Editing a nanobody against a Streptomyces carrier domain-containing protein

The target was a carrier domain-containing protein from Streptomyces, possibly just one domain of it: MEYLGATVEELRELPPHEFRKAVEALVAQEFRTALYMTEDEELPLDVGFFDLGLTSLRLSDIKQVLETRLQQEIDIAVLFRRPTVGQLIDYLSGE

The starting nanobody, numbered sequentially rather than by an antibody scheme: EVQLVESGGGLVQAGGSLRLSCVASGIDLGEELMAWYRQPPGNERDWVATIDGDDTRYADSVKGRFTVSRDNAKNTLYLQMNSLEPEDTATYYCWDVDKEIWGQGTLVTVSS

Predicted starting complex, target first:
């Protein structure tokens, strides 16, 4: 939860396993927001983005927010080749 | 220089079928990540289907009715559309996701 307010500089100072936790928190926050989920609803990590009910516009918005927060370009093809939240976390965490 | 050109659109009655083609030039489709999108009149462009090598994925609204395929010898991507409904009325676009290149679109009108 504290990671959600951190700057990219603060995130880059984290040990690798804490960086992954930060990426998980940031990605989950954006998907929950886009899907109108409460914090006590379970976010599916294995379901394709469009099967979760996201539009292409919403997915593009999430991509832009994550690129800004992580200062990291996300190739659009990645979202189609690895179309689940779990896969996106793995990609952004360097796995 | 690189172009994607869709064709095969037209007017069809509900329950009918159409096959759309997307011919590529200036690139080889090969195993490129390709997609079909559609834009209904007055609405946002919506994802329809994706093909990545032999792996295909479809929007829930078209599963079981539409089939994406490609013929590498003809450098052509296809969308077979069966059991068409008026809600399928849209301009259909092919998209090379890897190169970020769109076709010009082909209009499909499904009448009731």
């Amino acid at each position: 939860m504290e990671y959600l307010g951190a700057t990219v500089e603060e995130l880059r100072e984290l040990p690798p396993h804490e960086f992954r936790k930060a990426v998980e928190a940031l990605v989950a926050q954006e998907f929950r927001t886009a899907l109108y989920m409460t914090e006590d609803e379970e976010l599916p990590l294995d379901v394709g983005f469009f099967d979760l009910g996201l539009t292409s516009l919403r997915l593009s918005d999430i991509k832009q927010v994550l690129e800004t927060r992580l200062q990291q370009e996300i190739d659009i093809a990645v979202l189609f080749r690895r179309p689940t939240v779990g896969q996106l976390i793995d990609y952004l965490s360097g796995e | 220089e690189v172009q994607l050109v869709e064709s095969g659109g037209g007017l069809v009655q509900a329950g009918g079928s159409l096959r759309l083609s997307c011919v590529a030039s200036g690139i080889d489709l090969g195993e490129e990540l390709m997609a079909w999108y559609r834009q209904p009149p007055g609405n946002e462009r919506d994802w329809v289907a994706t093909i990545d090598g032999d792996d295909t994925r479809y929007a829930d609204s078209v599963k079981g009715r539409f089939t994406v395929s490609r013929d590498n010898a003809k450098n052509t991507l296809y969308l077979q559309m069966n059991s068409l409904e008026p809600e399928d009325t849209a301009t259909y676009y092919c998209w090379d996701v890897d190169k970020e290149i769109w076709g010009q679109g082909t209009l499909v009108t499904v009448s009731s």

Every structure and binding outcome here was computed, and none was measured.

The first mutant carried D52E in CDR2, where the binder's Asp52 formed a salt bridge with target Arg81. With D52E, predicted binding came out about equal to that of the starting design, which remained the running best. Glu52 kept the bridge and also packed against Arg81, while binder Tyr37 and Thr50 settled against target Ser56 and Phe80, respectively. Either acid apparently served.

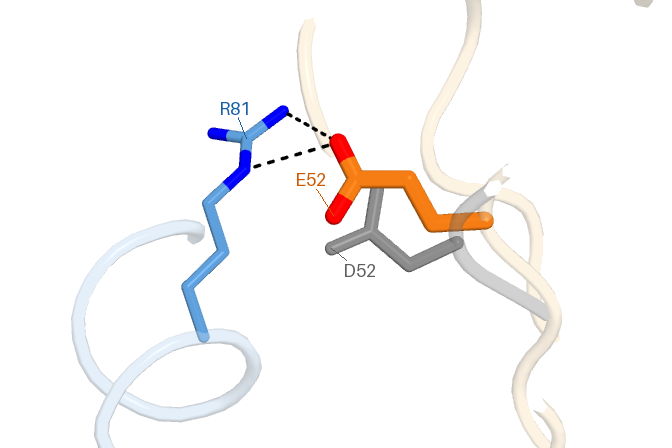
D52E beside target Arg81, with the old side chain in gray, the new one in orange and target residues in blue. The close-ups each come from a single predicted structure, whose polar contacts are dashed; the text follows the consensus of the predictions, so the two can differ.

R57Y replaced a CDR2 arginine that rested against target Pro83. Predicted binding after this edit was weaker, and it was dropped. The mutant could not be placed reliably on the target, so no new contacts explained the loss.

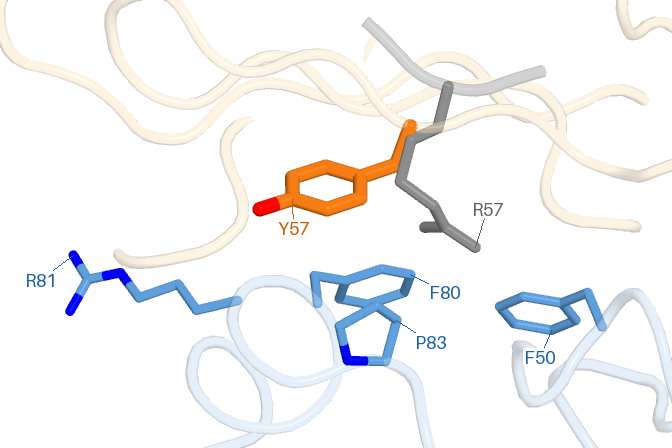
R57Y with target Phe50, Phe80, Arg81 and Pro83.

W95L put leucine in place of the CDR3 tryptophan that packed against target Phe80. The prediction was reduced binding, so Trp95 stayed. No dependable pose emerged, but leucine may have been too small to cover the target's ring.

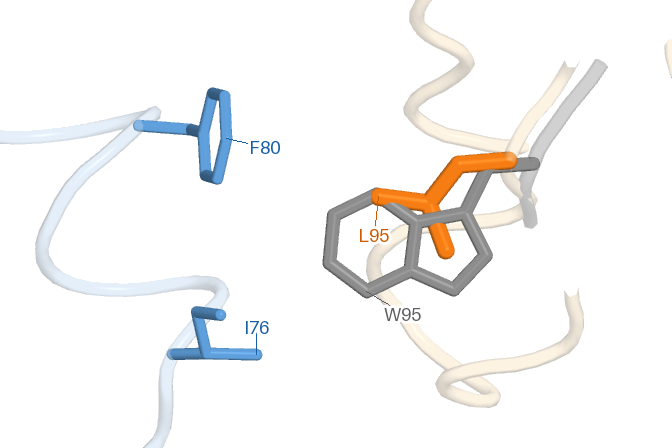
W95L with target Ile76 and Phe80.

T50S removed a methyl group from a CDR2 threonine that only grazed target Phe80. This mutant was expected to bind about as tightly as the running best and was not kept. Ser50 packed against Phe80, and hydrogen bonding to target Ser56 shifted from binder Tyr37 to binder Asp46 and the Trp47 backbone. The gains and the loss may have balanced.

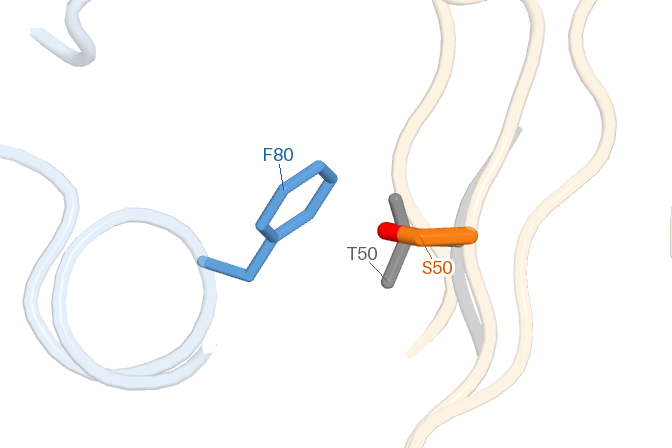
T50S beside target Phe80.

V97I enlarged a CDR3 valine that lay against target Ala77. With V97I, modelled binding came out stronger, and the mutant became the running best. Ile97 reached target Phe80 as well as Ala77, so the extra carbon probably filled out a hydrophobic contact. Elsewhere, binder Asp52 gained packing against target Arg81, while binder Lys63 lost its salt bridge to target Asp51.

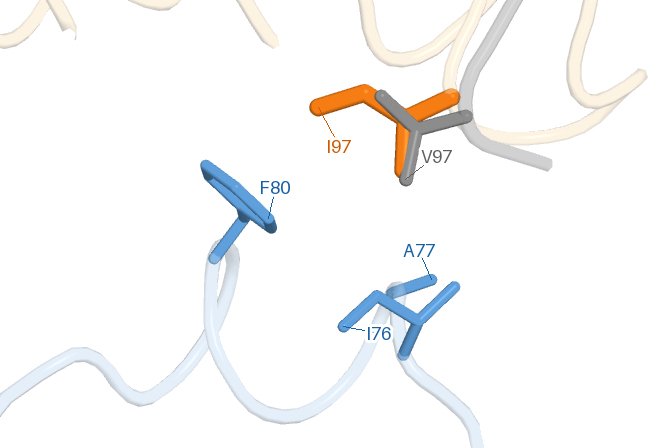
V97I with target Ile76, Ala77 and Phe80.

D52E+E100Q changed Asp52, which packed and paired with target Arg81, and CDR3 Glu100, which brushed target Ile76. Computed binding after these edits was stronger, and both joined V97I in the running best. Glu52 and Gln100 made the same contacts as their predecessors, and binder Leu33 lost its packing against target Phe80, so the contacts did not explain the gain. The earlier neutral result for D52E hinted that removing the charge at position 100 mattered, but E100Q was never tried alone.

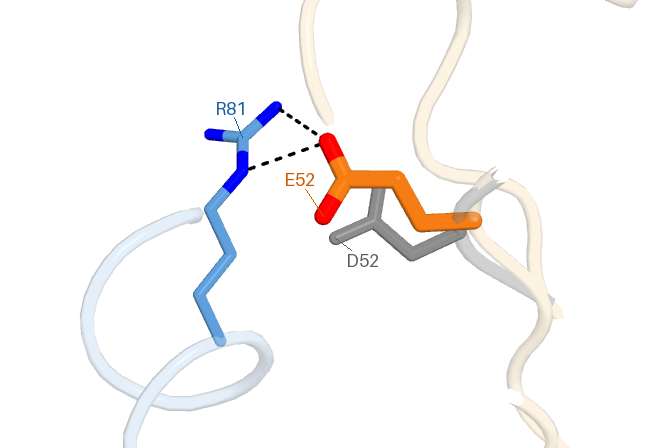
The D52E edit beside target Arg81.

A59H replaced a CDR2 alanine in marginal contact with target Asp51. The prediction was essentially no change in binding, and the edit was set aside. His59 only skimmed target Phe50 and Asp51, probably too lightly to matter.

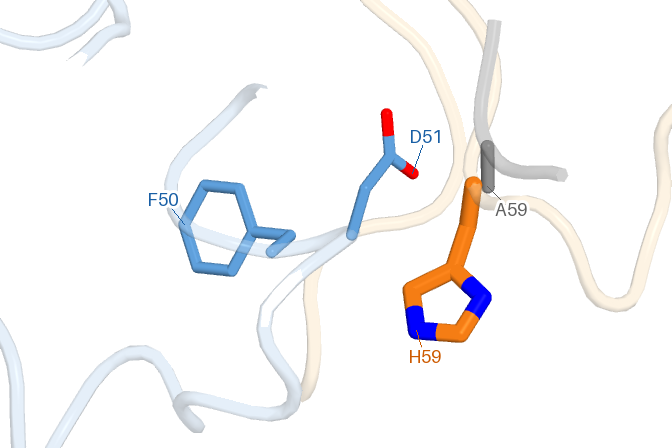
A59H with target Phe50 and Asp51.

T50V+E52Y+D98Y changed Thr50, at the edge of target Phe80, along with Glu52 and CDR3 Asp98, both salt-bridged to target Arg81. This mutant was expected to bind far more weakly than the running best and was discarded. Its pose was uncertain. Leaving Arg81 without its acidic partners was a plausible cause, although this mutant could not separate the edits.

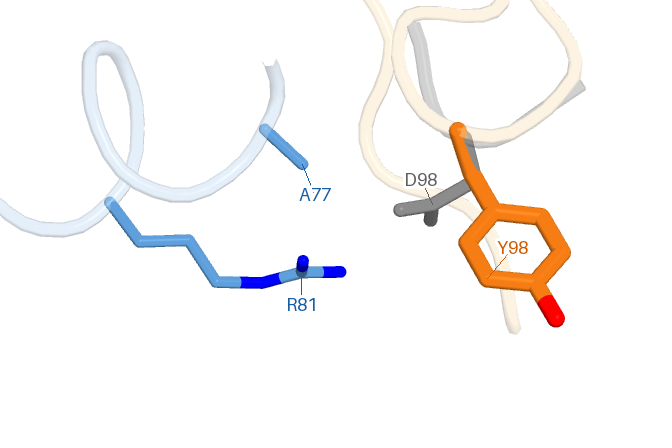
D98Y with target Ala77 and Arg81, the mutant laid onto the earlier design's pose.

A59N+Q100Y altered binder residues that lightly touched target Asp51 and Ile76, respectively. With this pair, predicted binding came out far weaker, and neither edit was kept. Asn59 made no steady contact, while Tyr100 hydrogen-bonded to target Asp75 and packed against Ile76. These favorable-looking contacts did not account for the loss, and neither edit could be singled out.

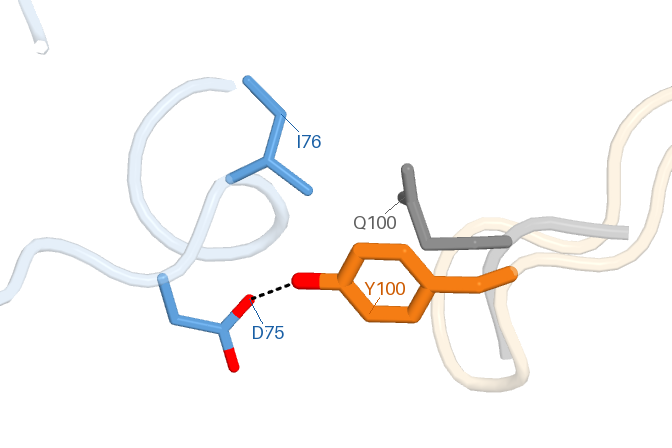
Q100Y with target Asp75 and Ile76.

D98Y, on its own, removed the CDR3 acid that paired with target Arg81. Modelled binding after the edit was far weaker, so Asp98 stayed. No reliable pose was found, but this edit was enough for a large loss even with Glu52 present. The missing charge was a likely reason, perhaps compounded by tyrosine's bulk.

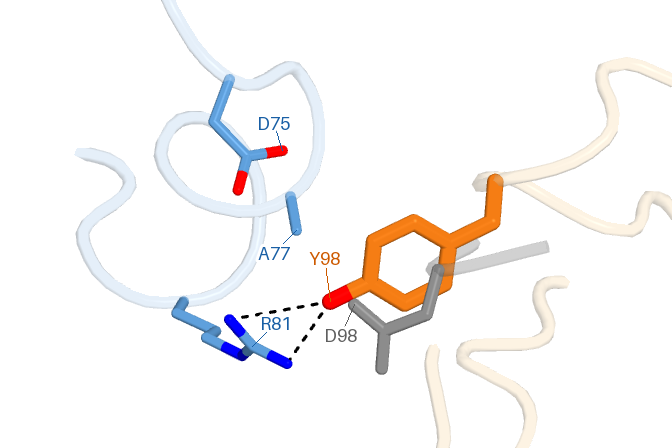
D98Y with target Asp75, Ala77 and Arg81.

W95I exchanged the binder tryptophan lying against target Phe80 for a branched aliphatic residue. The prediction was greatly reduced binding, and the edit was rejected. Ile95 had no consistent contact with the target. Binder Thr50 packed against Phe80, hydrogen bonding to target Ser56 again moved from binder Tyr37 to Asp46 and Trp47, and binder Asp60 lost packing against target Asp51. The rearrangement apparently could not make up for the broad indole ring.

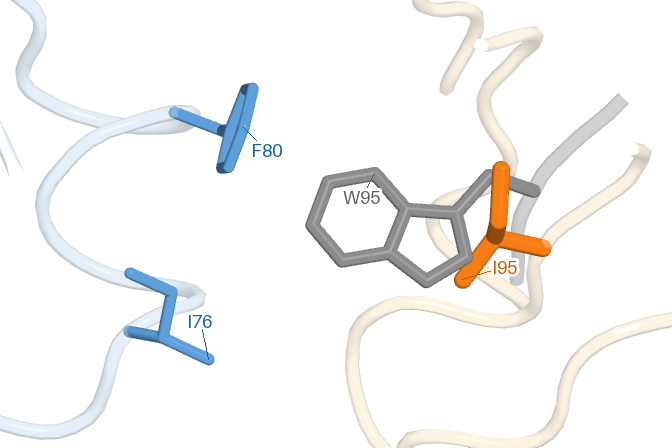
W95I with target Ile76 and Phe80.

Y58N+W95Y changed CDR2 Tyr58, which grazed target Asp51, and Trp95, the partner of target Phe80. This mutant was expected to bind far more weakly, leaving the running best unchanged. It gave no trustworthy pose. Loss of the tryptophan fitted the earlier results, though Y58N might also have contributed.

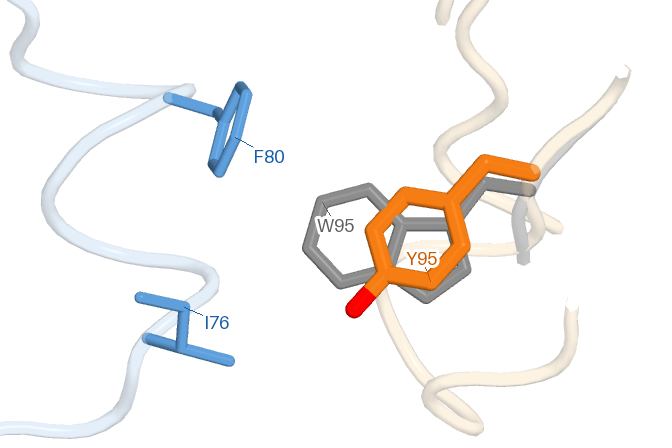
W95Y with target Ile76 and Phe80.

W95F put a smaller aromatic ring where the binder's tryptophan met target Phe80. With W95F, computed binding came out far weaker, and Trp95 was retained. The complex could not be modelled with confidence. Aromatic character alone seemed insufficient, and the leucine, isoleucine and tyrosine results were likewise consistent with a need for tryptophan's size and shape.

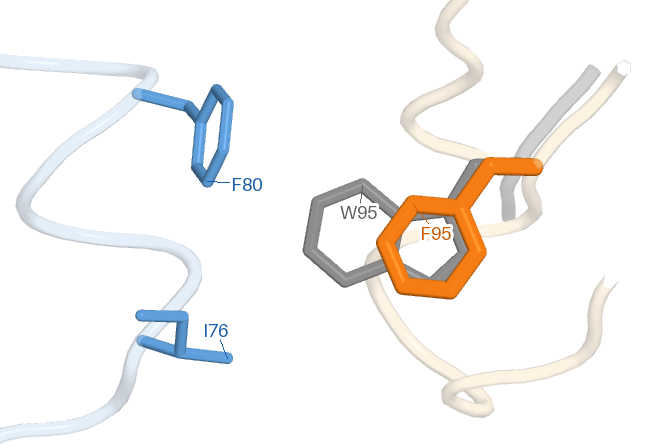
W95F with target Ile76 and Phe80.

L33F+E52D+I97V enlarged CDR1 Leu33, which lay against target Ala77 and Arg81. It also reverted Glu52, paired with Arg81, and Ile97, which contacted target Ala77 and Phe80. Predicted binding after these edits was far weaker, and all were dropped. No pose was secure enough to interpret. Undoing V97I probably cost something, and the phenylalanine may have crowded the interface, but the effects could not be separated.

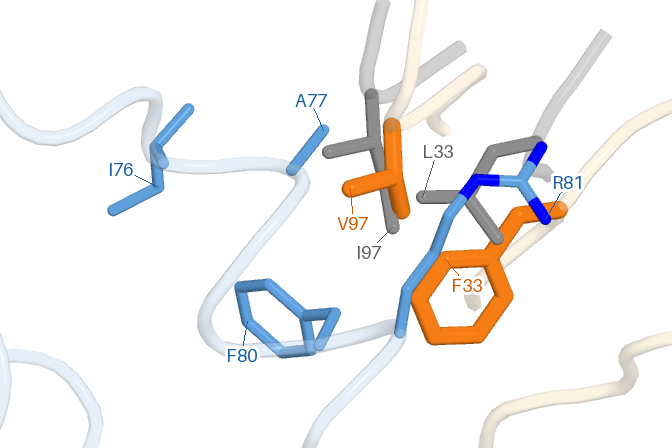
L33F and I97V with target Ile76, Ala77, Phe80 and Arg81.

T50Q placed a longer polar side chain where binder Thr50 just reached target Phe80. The prediction was enhanced binding, and the edit entered the running best. Gln50 packed against Phe80 and hydrogen-bonded to its backbone. Serine had packed there without benefit, so the likely advantage was an amide with enough reach to make that bond.

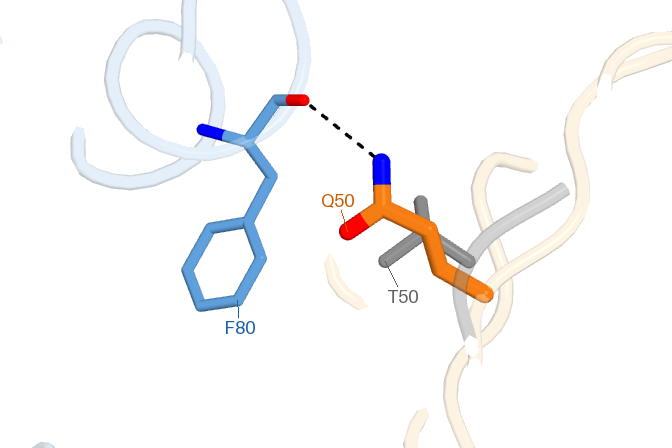
T50Q beside target Phe80.

D98L swapped the CDR3 aspartate bridged to target Arg81 for a nonpolar residue of similar shape. This mutant was expected to bind more weakly than the running best and was not kept. Leu98 rested against target Ala77, but the bridge was gone. Binder Leu33 and Glu52 also stopped packing against Arg81, as did Ile97 against Ala77. Together with D98Y, this suggested that hydrophobic surface could not replace the charge.

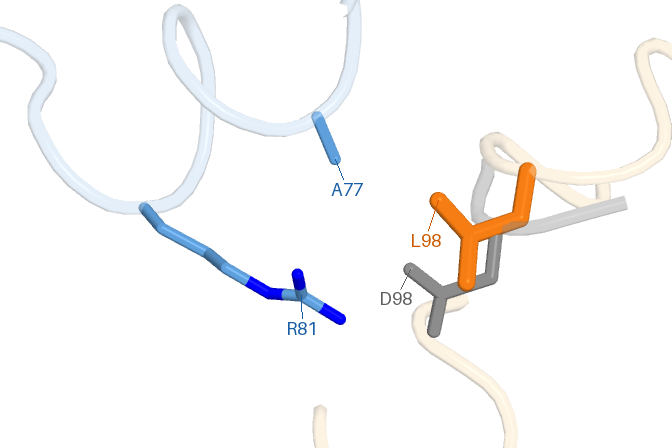
D98L with target Ala77 and Arg81.

G30S+Y58H+A59H changed CDR1 Gly30, which had no stable target contact, and CDR2 Tyr58 and Ala59, which both brushed target Asp51. With these edits, predicted binding came out stronger, and all were carried forward. Ser30 still lacked a stable contact and His58 only grazed Asp51, but His59 packed against target Phe50 and hydrogen-bonded to its backbone. That offered a plausible reason, yet A59H alone had been neutral earlier. Any benefit from it may have depended on the accompanying edits or on Gln50.

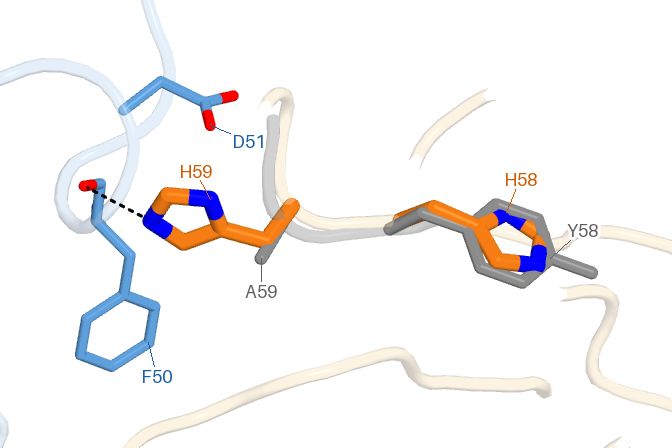
A59H and Y58H with target Phe50 and Asp51.

The overall best design was G30S+T50Q+D52E+Y58H+A59H+V97I+E100Q. It was predicted to bind far more strongly than the starting nanobody, with an interface modelled at moderate confidence.

Its sequence: EVQLVESGGGLVQAGGSLRLSCVASGIDLSEELMAWYRQPPGNERDWVAQIEGDDTRHHDSVKGRFTVSRDNAKNTLYLQMNSLEPEDTATYYCWDIDKQIWGQGTLVTVSS

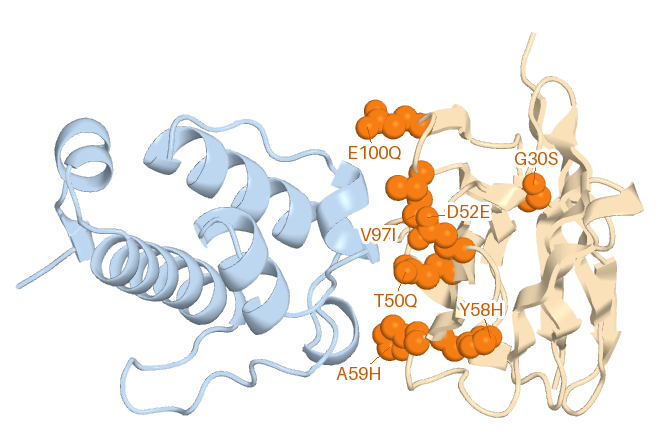
The whole final complex, with the target in pale blue, the binder in pale orange and side chains that differ from the start as orange spheres.

The predictions favored a binder that surrounded target Phe80 and supplied negative charge to target Arg81. Around Phe80, that meant tryptophan at binder position 95, isoleucine at 97 to span Ala77 and Phe80, and glutamine at 50 to reach the target backbone. For Arg81, it meant aspartate at binder position 98 and an acid at 52, with Leu33 packed alongside.

In the final model, binder His59 engaged target Phe50, and binder Arg57 lay against target Pro83. The framework also took part, though it was never edited: Tyr37 met target Ser56 and Phe80, Trp47 met target Phe50 and Phe80, Glu44 met target Thr55 and Leu57, and the Asp60 backbone hydrogen-bonded to target Asp51 despite their like charges.

The predictions disfavored shrinking binder Trp95, even to another aromatic, trading the charge of Asp98 for leucine or tyrosine, and putting tyrosine at 57. Phenylalanine at 33, valine at 50, tyrosine at 52 or 100, and asparagine at 58 or 59 appeared only in combinations predicted to bind far more weakly, so their individual effects remained unknown. The favored designs kept the tryptophan and both salt bridges to Arg81, and added packing and hydrogen bonds to the target backbone around them.